# Designing an antibody Fv against a fungal GSKIP domain

The target is a GSKIP domain-containing protein from the Polyporaceae, a family of fungi. Its binding site centers on β-strands and their adjoining loops, where small polar, hydrophobic and charged side chains lie close together.

Target sequence: MSSPAYQQSEPSSFTREELERALIENSYGISSFELMSSSPLKATARVVLLEGEPIIISLTSRGPSEPPVDPDLDSETVFETLEQLLQTVSPQYESAKRNALLAKLEALASDST

Starting Fv: VH: QVQLQESGPGLVAPSQSLSITCTVSGFSLTLNEVNWVRQPPGKGLEWLGMINISGISKYNSALKSRLSISKDNSKSQVFLKMNSLHTDDTARYYCARSRAGPMDYWGQGTTVTVSS VL: DIVLTQSPASLSASVGETVTITCRASGNISDELAWYQQKQGKSPQLLVYYMDKLADGVPSRFSGSGSGTQYSLKINSLQPDDFGSYYCQHYYKYLYTFGGGTKLEIK

Here is the predicted structure of the unmutated complex.
Amino acid sequence: MSSPAYQQSEPSSFTREELERALIENSYGISSFELMSSSPLKATARVVLLEGEPIIISLTSRGPSEPPVDPDLDSETVFETLEQLLQTVSPQYESAKRNALLAKLEALASDST
Amino acid sequence: QVQLQESGPGLVAPSQSLSITCTVSGFSLTLNEVNWVRQPPGKGLEWLGMINISGISKYNSALKSRLSISKDNSKSQVFLKMNSLHTDDTARYYCARSRAGPMDYWGQGTTVTVSS
Amino acid sequence: DIVLTQSPASLSASVGETVTITCRASGNISDELAWYQQKQGKSPQLLVYYMDKLADGVPSRFSGSGSGTQYSLKINSLQPDDFGSYYCQHYYKYLYTFGGGTKLEIK
Repeated sequence: MSSPAYQQSEPSSFTREELERALIENSYGISSFELMSSSPLKATARVVLLEGEPIIISLTSRGPSEPPVDPDLDSETVFETLEQLLQTVSPQYESAKRNALLAKLEALASDST
Repeated sequence: QVQLQESGPGLVAPSQSLSITCTVSGFSLTLNEVNWVRQPPGKGLEWLGMINISGISKYNSALKSRLSISKDNSKSQVFLKMNSLHTDDTARYYCARSRAGPMDYWGQGTTVTVSS
Repeated sequence: DIVLTQSPASLSASVGETVTITCRASGNISDELAWYQQKQGKSPQLLVYYMDKLADGVPSRFSGSGSGTQYSLKINSLQPDDFGSYYCQHYYKYLYTFGGGTKLEIK
């Protein structure tokens, strides 16, 4: 079985790659994530918060947001960063990020290099 | 290629503890959850617990007091410990990967027999 | 905790028949339901997730359906390789529970 060595994401994957990178960078502050389908202008992911609640996060050129539950009644809040979104929706996020940062600093100090 | 492989003791005496190691390859434990599932002979599947990408563990409420799940991201290993074994804990034990959803890759499982 | 009640517990059918297995949840699981196939002596394999999405490589004669608390797995035109056990499982809100299983046997 051959691997398509040059096979790559479609052009719409630019927003998908950016959302994935942001989620990886914030992995200390979430339980899990899975990227969903995307379009040229919008990427989405299912994200499980540290509290256990699954949410949908969308990313467009305007920034990350949660899609409204009822688009006829609810407005969409768009954040500048995924960190701001997570800080707003996940009470445990800031302490988890802080603990992860402290653990990195402790690991570097013990490595003595 | 995603793989999971369980390694356990085979035979354990009642009242002692069980330790099983799941060694994973083809994916990172910093981006994927790992679940533990067991199956007694001739019976169905029972979810035991999981450890998420942040290193937080969740457990089956009926077994929570006896279970501990931990991992070492750098060694690509996940550990299951179960205390106070009974003969009813005889089962095949699996580890399985998930990503905010169902378990898409499973190990072959390892059989643990709890017997005097 | 949400309980999954799977029925029937066992089912006999012939090659070429169509069968349906059901899974009832004790509470709403928002379609976060999966189906697994387990052949004798093998590890479970994912068939369906999020109620009706087929896992990679799963033949289209398998289909999932349902909503709310009632879910089904349908297998059209049974093949010899389809005999074995089937489990439903929810993953709603980070709680993972399996149904009791359905053993599908050759008639």

All structures and binding effects here are computed, with a model scoring each interface, and none is measured. Binder residues are labelled VH or VL and numbered sequentially along each chain; unlabelled residues belong to the target. Each trial mutates the best design so far, the incumbent, and is compared with it.

## The loops around Ser31

Trial 1: what does VH Leu31Gln + VH Ser54Met + VL Tyr94His do?

Prediction: affinity is lower. In the starting design, VH Leu31 rests against Ile24 and Phe33, while VH Ser54 and VL Tyr94 hydrogen-bond to the backbones of Ile30 and Ser31, respectively. The mutations make a hydrophobic contact polar and remove both hydroxyls. The variant cannot be placed reliably, so the costly change is unknown.

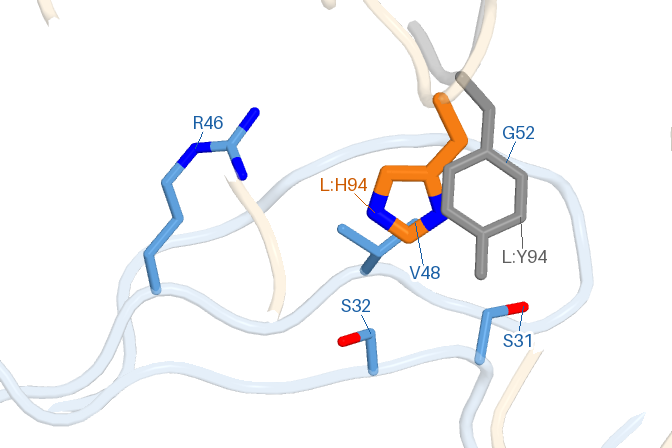
VL Tyr94His, laid onto the earlier pose near Ser31 and Val48, with the old side chain gray, the new one orange and target residues blue. Dashes in these pictures mark polar contacts in a single prediction; the description keeps to bonds found in a majority of the models.

Trial 2: how does VH Ile53Met + VL Tyr94Phe fare?

Prediction: the pair is inferior by the score, and its pose is uncertain. VH Ile53, in CDR-H2, nestles against Ser27 and the stretch from Ile30 to Phe33, pairing its backbone with that of Ser31. Flexible methionine may fit there less snugly, and phenylalanine lacks the hydroxyl of VL Tyr94.

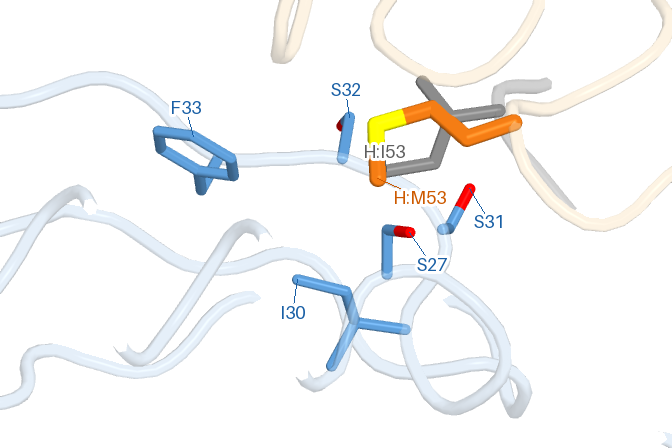
VH Ile53Met beside Ser27, Ile30, Ser31 and Phe33.

Trial 3: what follows from VH Leu31Ile + VH Asn52Thr + VH Ile53Val?

Prediction: the effect is negative. VH Asn52 hydrogen-bonds to Ser31, which shorter threonine may not reach, and valine offers less packing surface than VH Ile53. Isoleucine also reshapes the contact with Ile24 and Phe33. No dependable pose emerges to test these ideas.

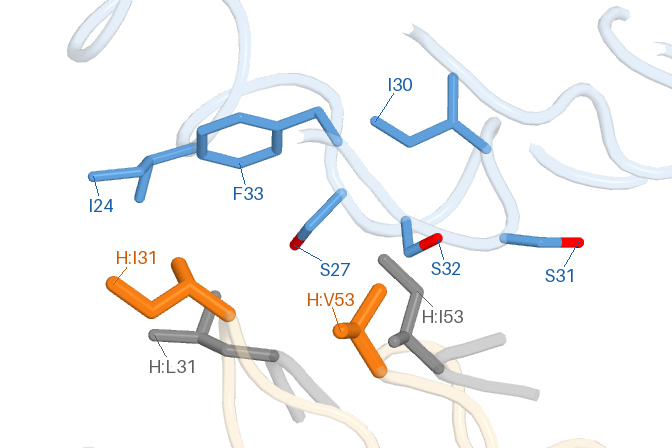
VH Ile53Val and VH Leu31Ile near Ile24, Ile30 and Phe33.

Trial 4: what about VH Leu31Phe + VH Ser54Leu?

Prediction: affinity drops, and the binding geometry is unresolved. Both side chains grow, and leucine cannot reproduce the hydrogen bond from the VH Ser54 hydroxyl to Ile30. Either crowding or that missing bond could be responsible.

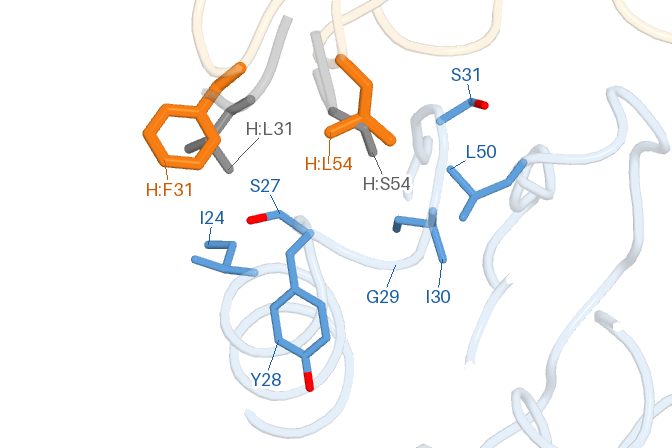
VH Ser54Leu and VH Leu31Phe near Ile24, Tyr28 and Ile30.

Trial 5: where does VH Leu31Tyr + VL Tyr94Gly lead?

Prediction: the effect is about neutral, so the starting design remains the incumbent. Glycine removes the CDR-L3 ring that lies on Ser31 and Val48, while tyrosine adds a ring where VH Leu31 meets Ile24 and Phe33. The contacts do not explain the tie, and the doubtful pose makes it weak evidence that either change is harmless.

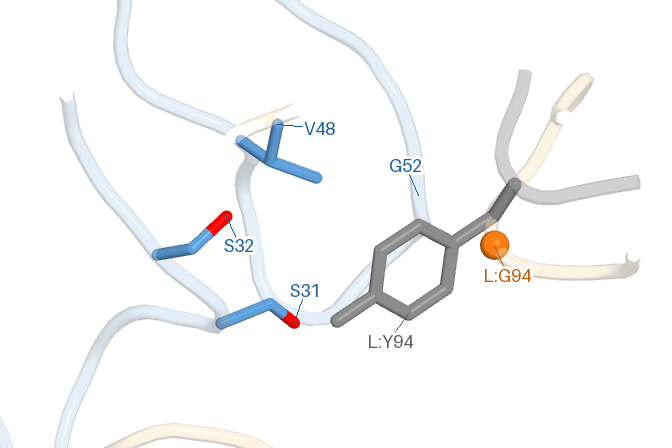
VL Tyr94Gly beside Ser31, Val48 and Gly52.

## CDR-H1 and CDR-H3 beside Ser32

Trial 6: what happens with VH Glu33Ile + VH Arg99Gln?

Prediction: affinity is higher, and this variant becomes the incumbent. VH Ile33 packs against Ser32 as the glutamate did, but without a charge. VH Arg99 only grazed Ser32, Phe33 and Glu34, whereas VH Gln99 contacts Pro4 and hydrogen-bonds to Ser32 through its backbone.

The Fv also shifts. VL Tyr92 reaches Pro54 and VL Lys93 reaches Gly52, while VH Ala100 loses its bond to Ser32 and VL Tyr94 lets go of Ser31. Shedding two charges that form no salt bridge with the target may make burial cheaper, though the credit belongs to the pair.

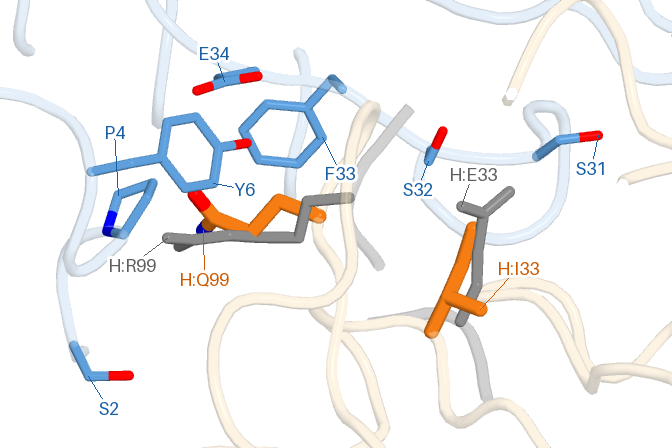
VH Arg99Gln and VH Glu33Ile near Pro4, Ser32 and Glu34.

Trial 7: what does VH Ile33Phe do alone?

Prediction: the effect is strongly negative, with no trustworthy pose. Both residues are hydrophobic, so shape is the likely issue: a broad, rigid ring may not fit where isoleucine meets Ser32.

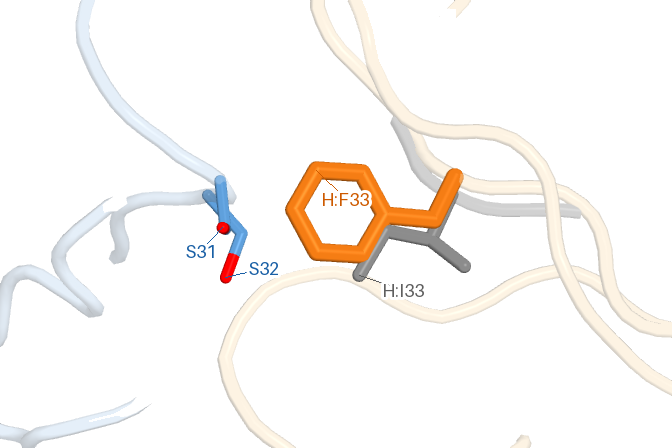
VH Ile33Phe, laid onto the earlier pose beside Ser31 and Ser32.

Trial 8: how does VH Gly101Tyr + VL Leu54Tyr compare?

Prediction: it is far inferior by the score and cannot be positioned with confidence. Both original residues just brush Tyr6, and VH Gly101 also skims Glu34. Light contact need not mean spare room, and CDR-H3 may depend on the small size or flexibility of glycine.

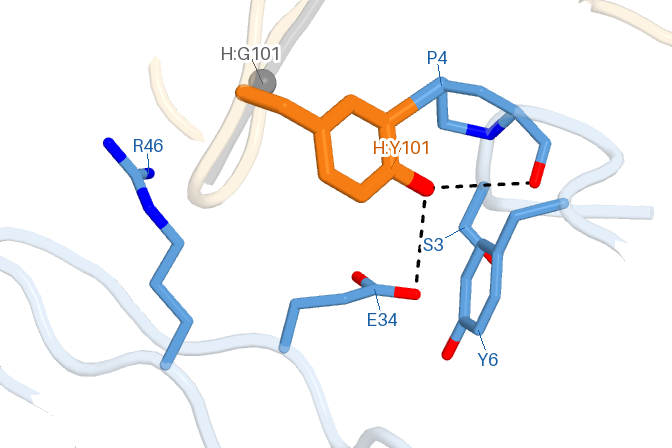
VH Gly101Tyr near Tyr6, Glu34 and Arg46.

## CDR-H1 and the base of CDR-H3

Trial 9: what comes of VH Leu31Phe by itself?

Prediction: affinity is lower, and the pose is unclear. In the incumbent, VH Leu31 sits against Met1, Ile24 and Phe33, a hydrophobic patch that leucine apparently suits better. Since tyrosine here was part of a neutral pair in trial 5, this is no general rule against rings.

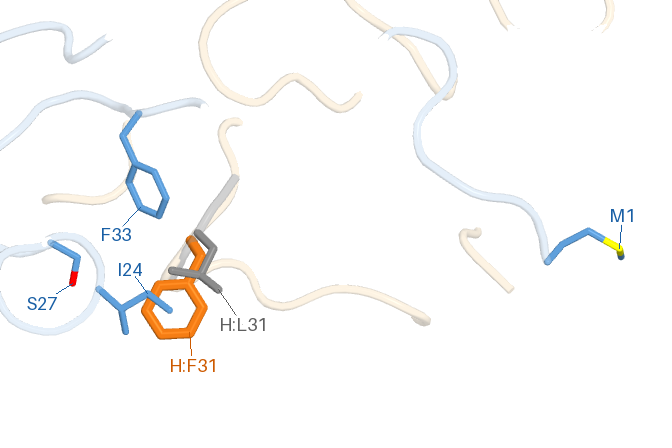
VH Leu31Phe among Met1, Ile24 and Phe33.

Trial 10: what is the effect of VH Gly26Tyr?

Prediction: the design is essentially level by the score, and the incumbent stays. The backbone of VH Gly26 hydrogen-bonds to Ser2, while tyrosine makes no lasting target contact. That bond to the target's N-terminus seems to contribute little.

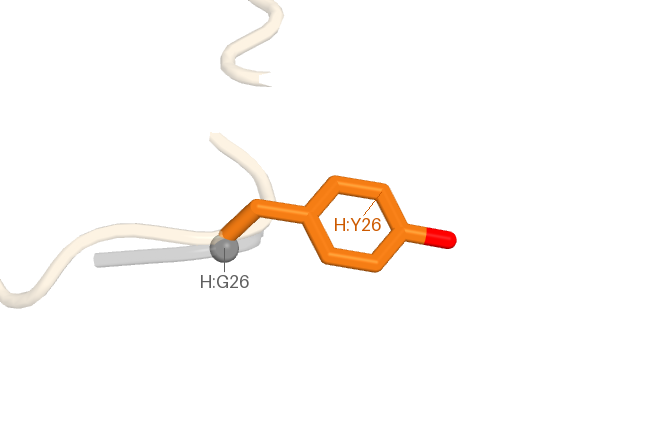
VH Gly26Tyr, with no target residue close enough to be drawn.

Trial 11: and VH Met103Phe?

Prediction: the effect is positive, and the mutation joins the incumbent. Neither residue touches the target consistently, so the contacts do not explain the gain. Phenylalanine might brace the base of CDR-H3 from within the antibody.

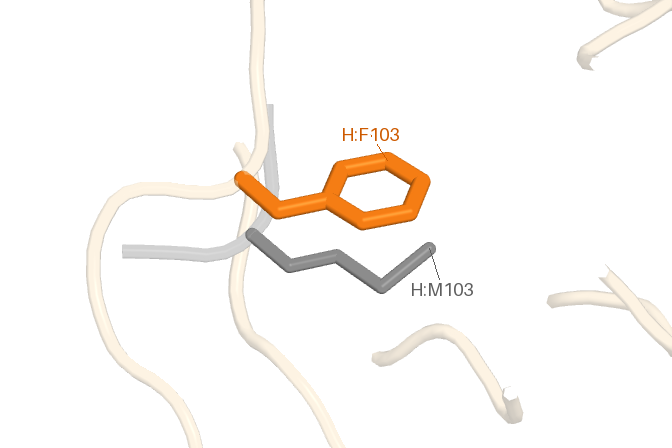
VH Met103Phe, with no target residue near enough to appear.

## From Tyr28 to Glu34 and the N-terminus

Trial 12: what results from VH Ile33Arg + VH Ser54Tyr?

Prediction: affinity is much lower, with no settled pose. Arginine brings length and charge to the contact with Ser32, and tyrosine adds bulk where VH Ser54 now lies against Tyr28. Either could push the loops off the target.

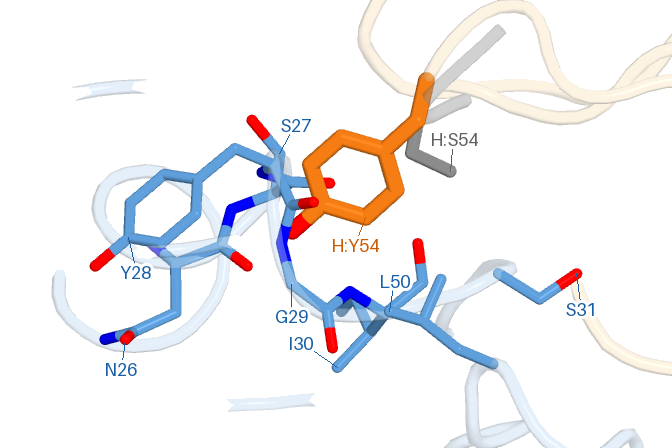
VH Ser54Tyr, laid onto the earlier pose near Ser27, Tyr28 and Ile30.

Trial 13: how about VH Arg97Ile + VH Gly101Asp + VL Tyr49Leu?

Prediction: the effect is sharply negative, and the placement is unreliable. In the incumbent, VH Arg97 hydrogen-bonds to Ser2 and Ser3, the VH Gly101 backbone bonds to Glu34, and the framework residue VL Tyr49 packs against Tyr6. All three positions change together, and aspartate beside acidic Glu34 could add repulsion.

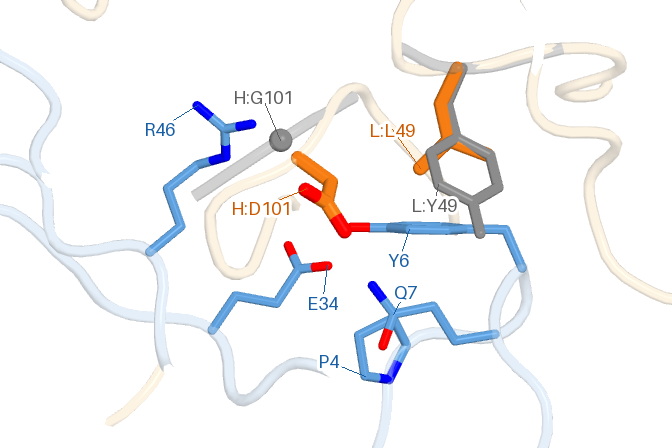
VH Gly101Asp and VL Tyr49Leu, laid onto the earlier pose near Tyr6, Glu34 and Arg46.

Trial 14: what does VH Ile33Gln + VH Gln99Arg bring?

Prediction: the variant is far inferior by the score, its pose undetermined. VH Gln99 contacts Pro4 and hydrogen-bonds to Ser2 and Ser32. Restoring arginine there, while putting a polar side chain in place of VH Ile33 against Ser32, plausibly undoes the fit gained in trial 6.

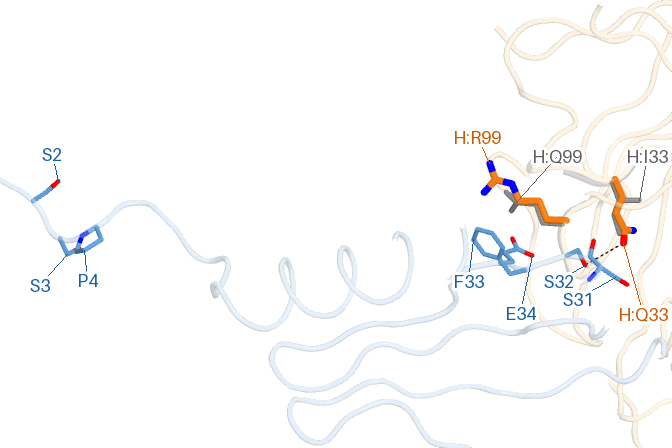
VH Gln99Arg and VH Ile33Gln near Ser2, Pro4 and Ser32.

## CDR-H2 and CDR-L3

Trial 15: how does VH Ser54Gly fare?

Prediction: affinity falls. Serine packs against Tyr28, but glycine only grazes it and Ser27. VH Asn52 also loses its hydrogen bond to Ser31, VH Ile53 its packing on Ser31, and VH Leu31 its contact with Met1. The added flexibility may loosen CDR-H2.

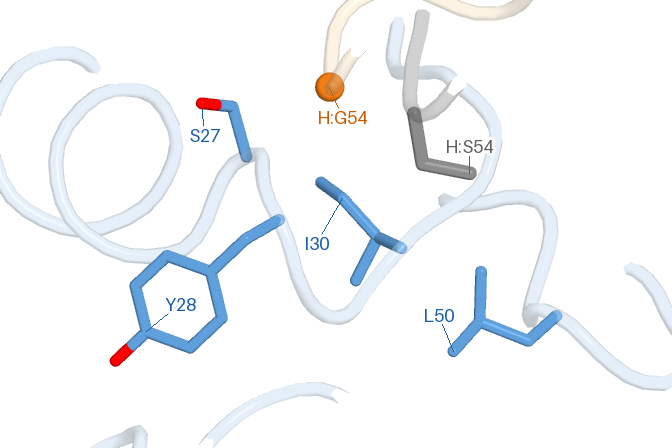
VH Ser54Gly beside Ser27, Tyr28 and Ile30.

Trial 16: what happens with VH Asn52Ser + VL Tyr91Gly + VL Leu95Pro?

Prediction: affinity is much higher, and all three mutations are kept. VH Ser52 still packs against Ser31 but lacks the asparagine's hydrogen bond. Neither VL residue had a stable target contact; now VL Gly91 brushes Gly52 and Pro54, while VL Pro95 still has none.

The pose moves, bringing VH Ile33 onto Ser31 and VH Ile56 onto Leu50, and letting VH Ser54 hydrogen-bond to the Ser27 backbone. VH Leu31 leaves Met1 and Ile24, and VH Arg97 releases Ser2. Smaller side chains and a proline-constrained CDR-L3 may let the Fv seat better, but no single mutation can be credited.

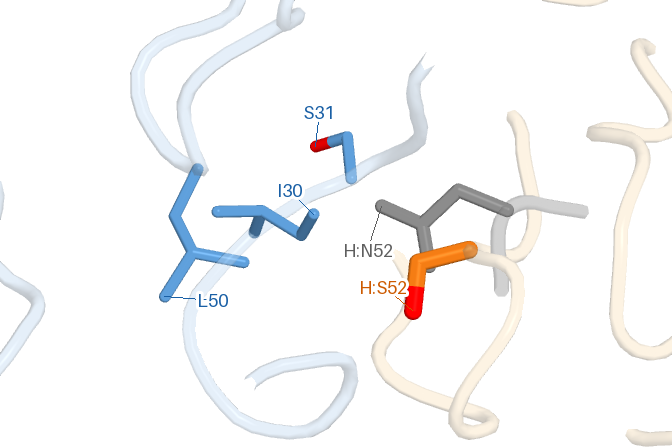
VH Asn52Ser near Ile30, Ser31 and Leu50.

## What the target wants

The best design comes from trial 16. It is far superior to the start by the score and has a confidently modelled interface. It carries VH Glu33Ile + VH Asn52Ser + VH Arg99Gln + VH Met103Phe + VL Tyr91Gly + VL Leu95Pro.

Final Fv: VH: QVQLQESGPGLVAPSQSLSITCTVSGFSLTLNIVNWVRQPPGKGLEWLGMISISGISKYNSALKSRLSISKDNSKSQVFLKMNSLHTDDTARYYCARSQAGPFDYWGQGTTVTVSS VL: DIVLTQSPASLSASVGETVTITCRASGNISDELAWYQQKQGKSPQLLVYYMDKLADGVPSRFSGSGSGTQYSLKINSLQPDDFGSYYCQHGYKYPYTFGGGTKLEIK

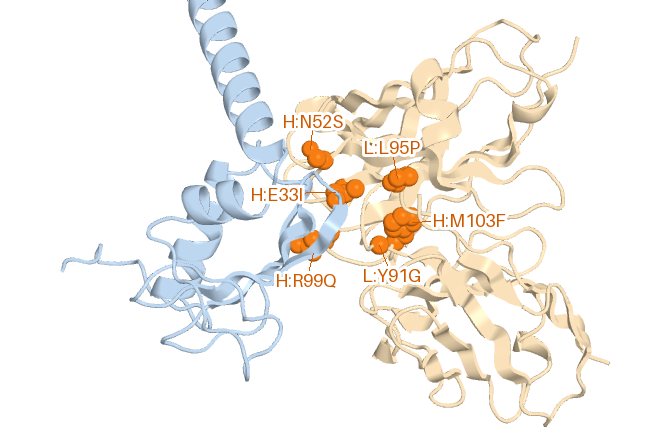
The whole final complex, with the target pale blue, the binder pale orange and side chains that differ from the start as orange spheres.

The predictions favor compact, uncharged side chains along Ser31 to Glu34. Branched, hydrophobic VH Ile33 and VH Ile53 supply packing, the latter also pairing backbones with Ser31. Small VH Ser52 and VH Ser54 flank it, and VH Gln99 hydrogen-bonds to Ser32 and Phe33.

Arg46 is met by a salt bridge from acidic VL Glu32 and hydrogen bonds from VL Tyr50 and the VH Ala100 backbone. VL Tyr94 and VL Tyr96 lay rings and hydrogen bonds along the Leu50 to Gly52 turn, and VH Lys58 bonds to Gln92. Most of these contacts are not tested individually. Behind them, the predictions favor VH Phe103 and, together with VH Ser52, VL Gly91 and VL Pro95.

They disfavor phenylalanine at VH 31 or VH 33 and glycine at VH 54. On weaker evidence from combined mutations, they also argue against bulk at VH 54, charge at VH 33, arginine at VH 99, and replacing VH Ile53 or VH Gly101.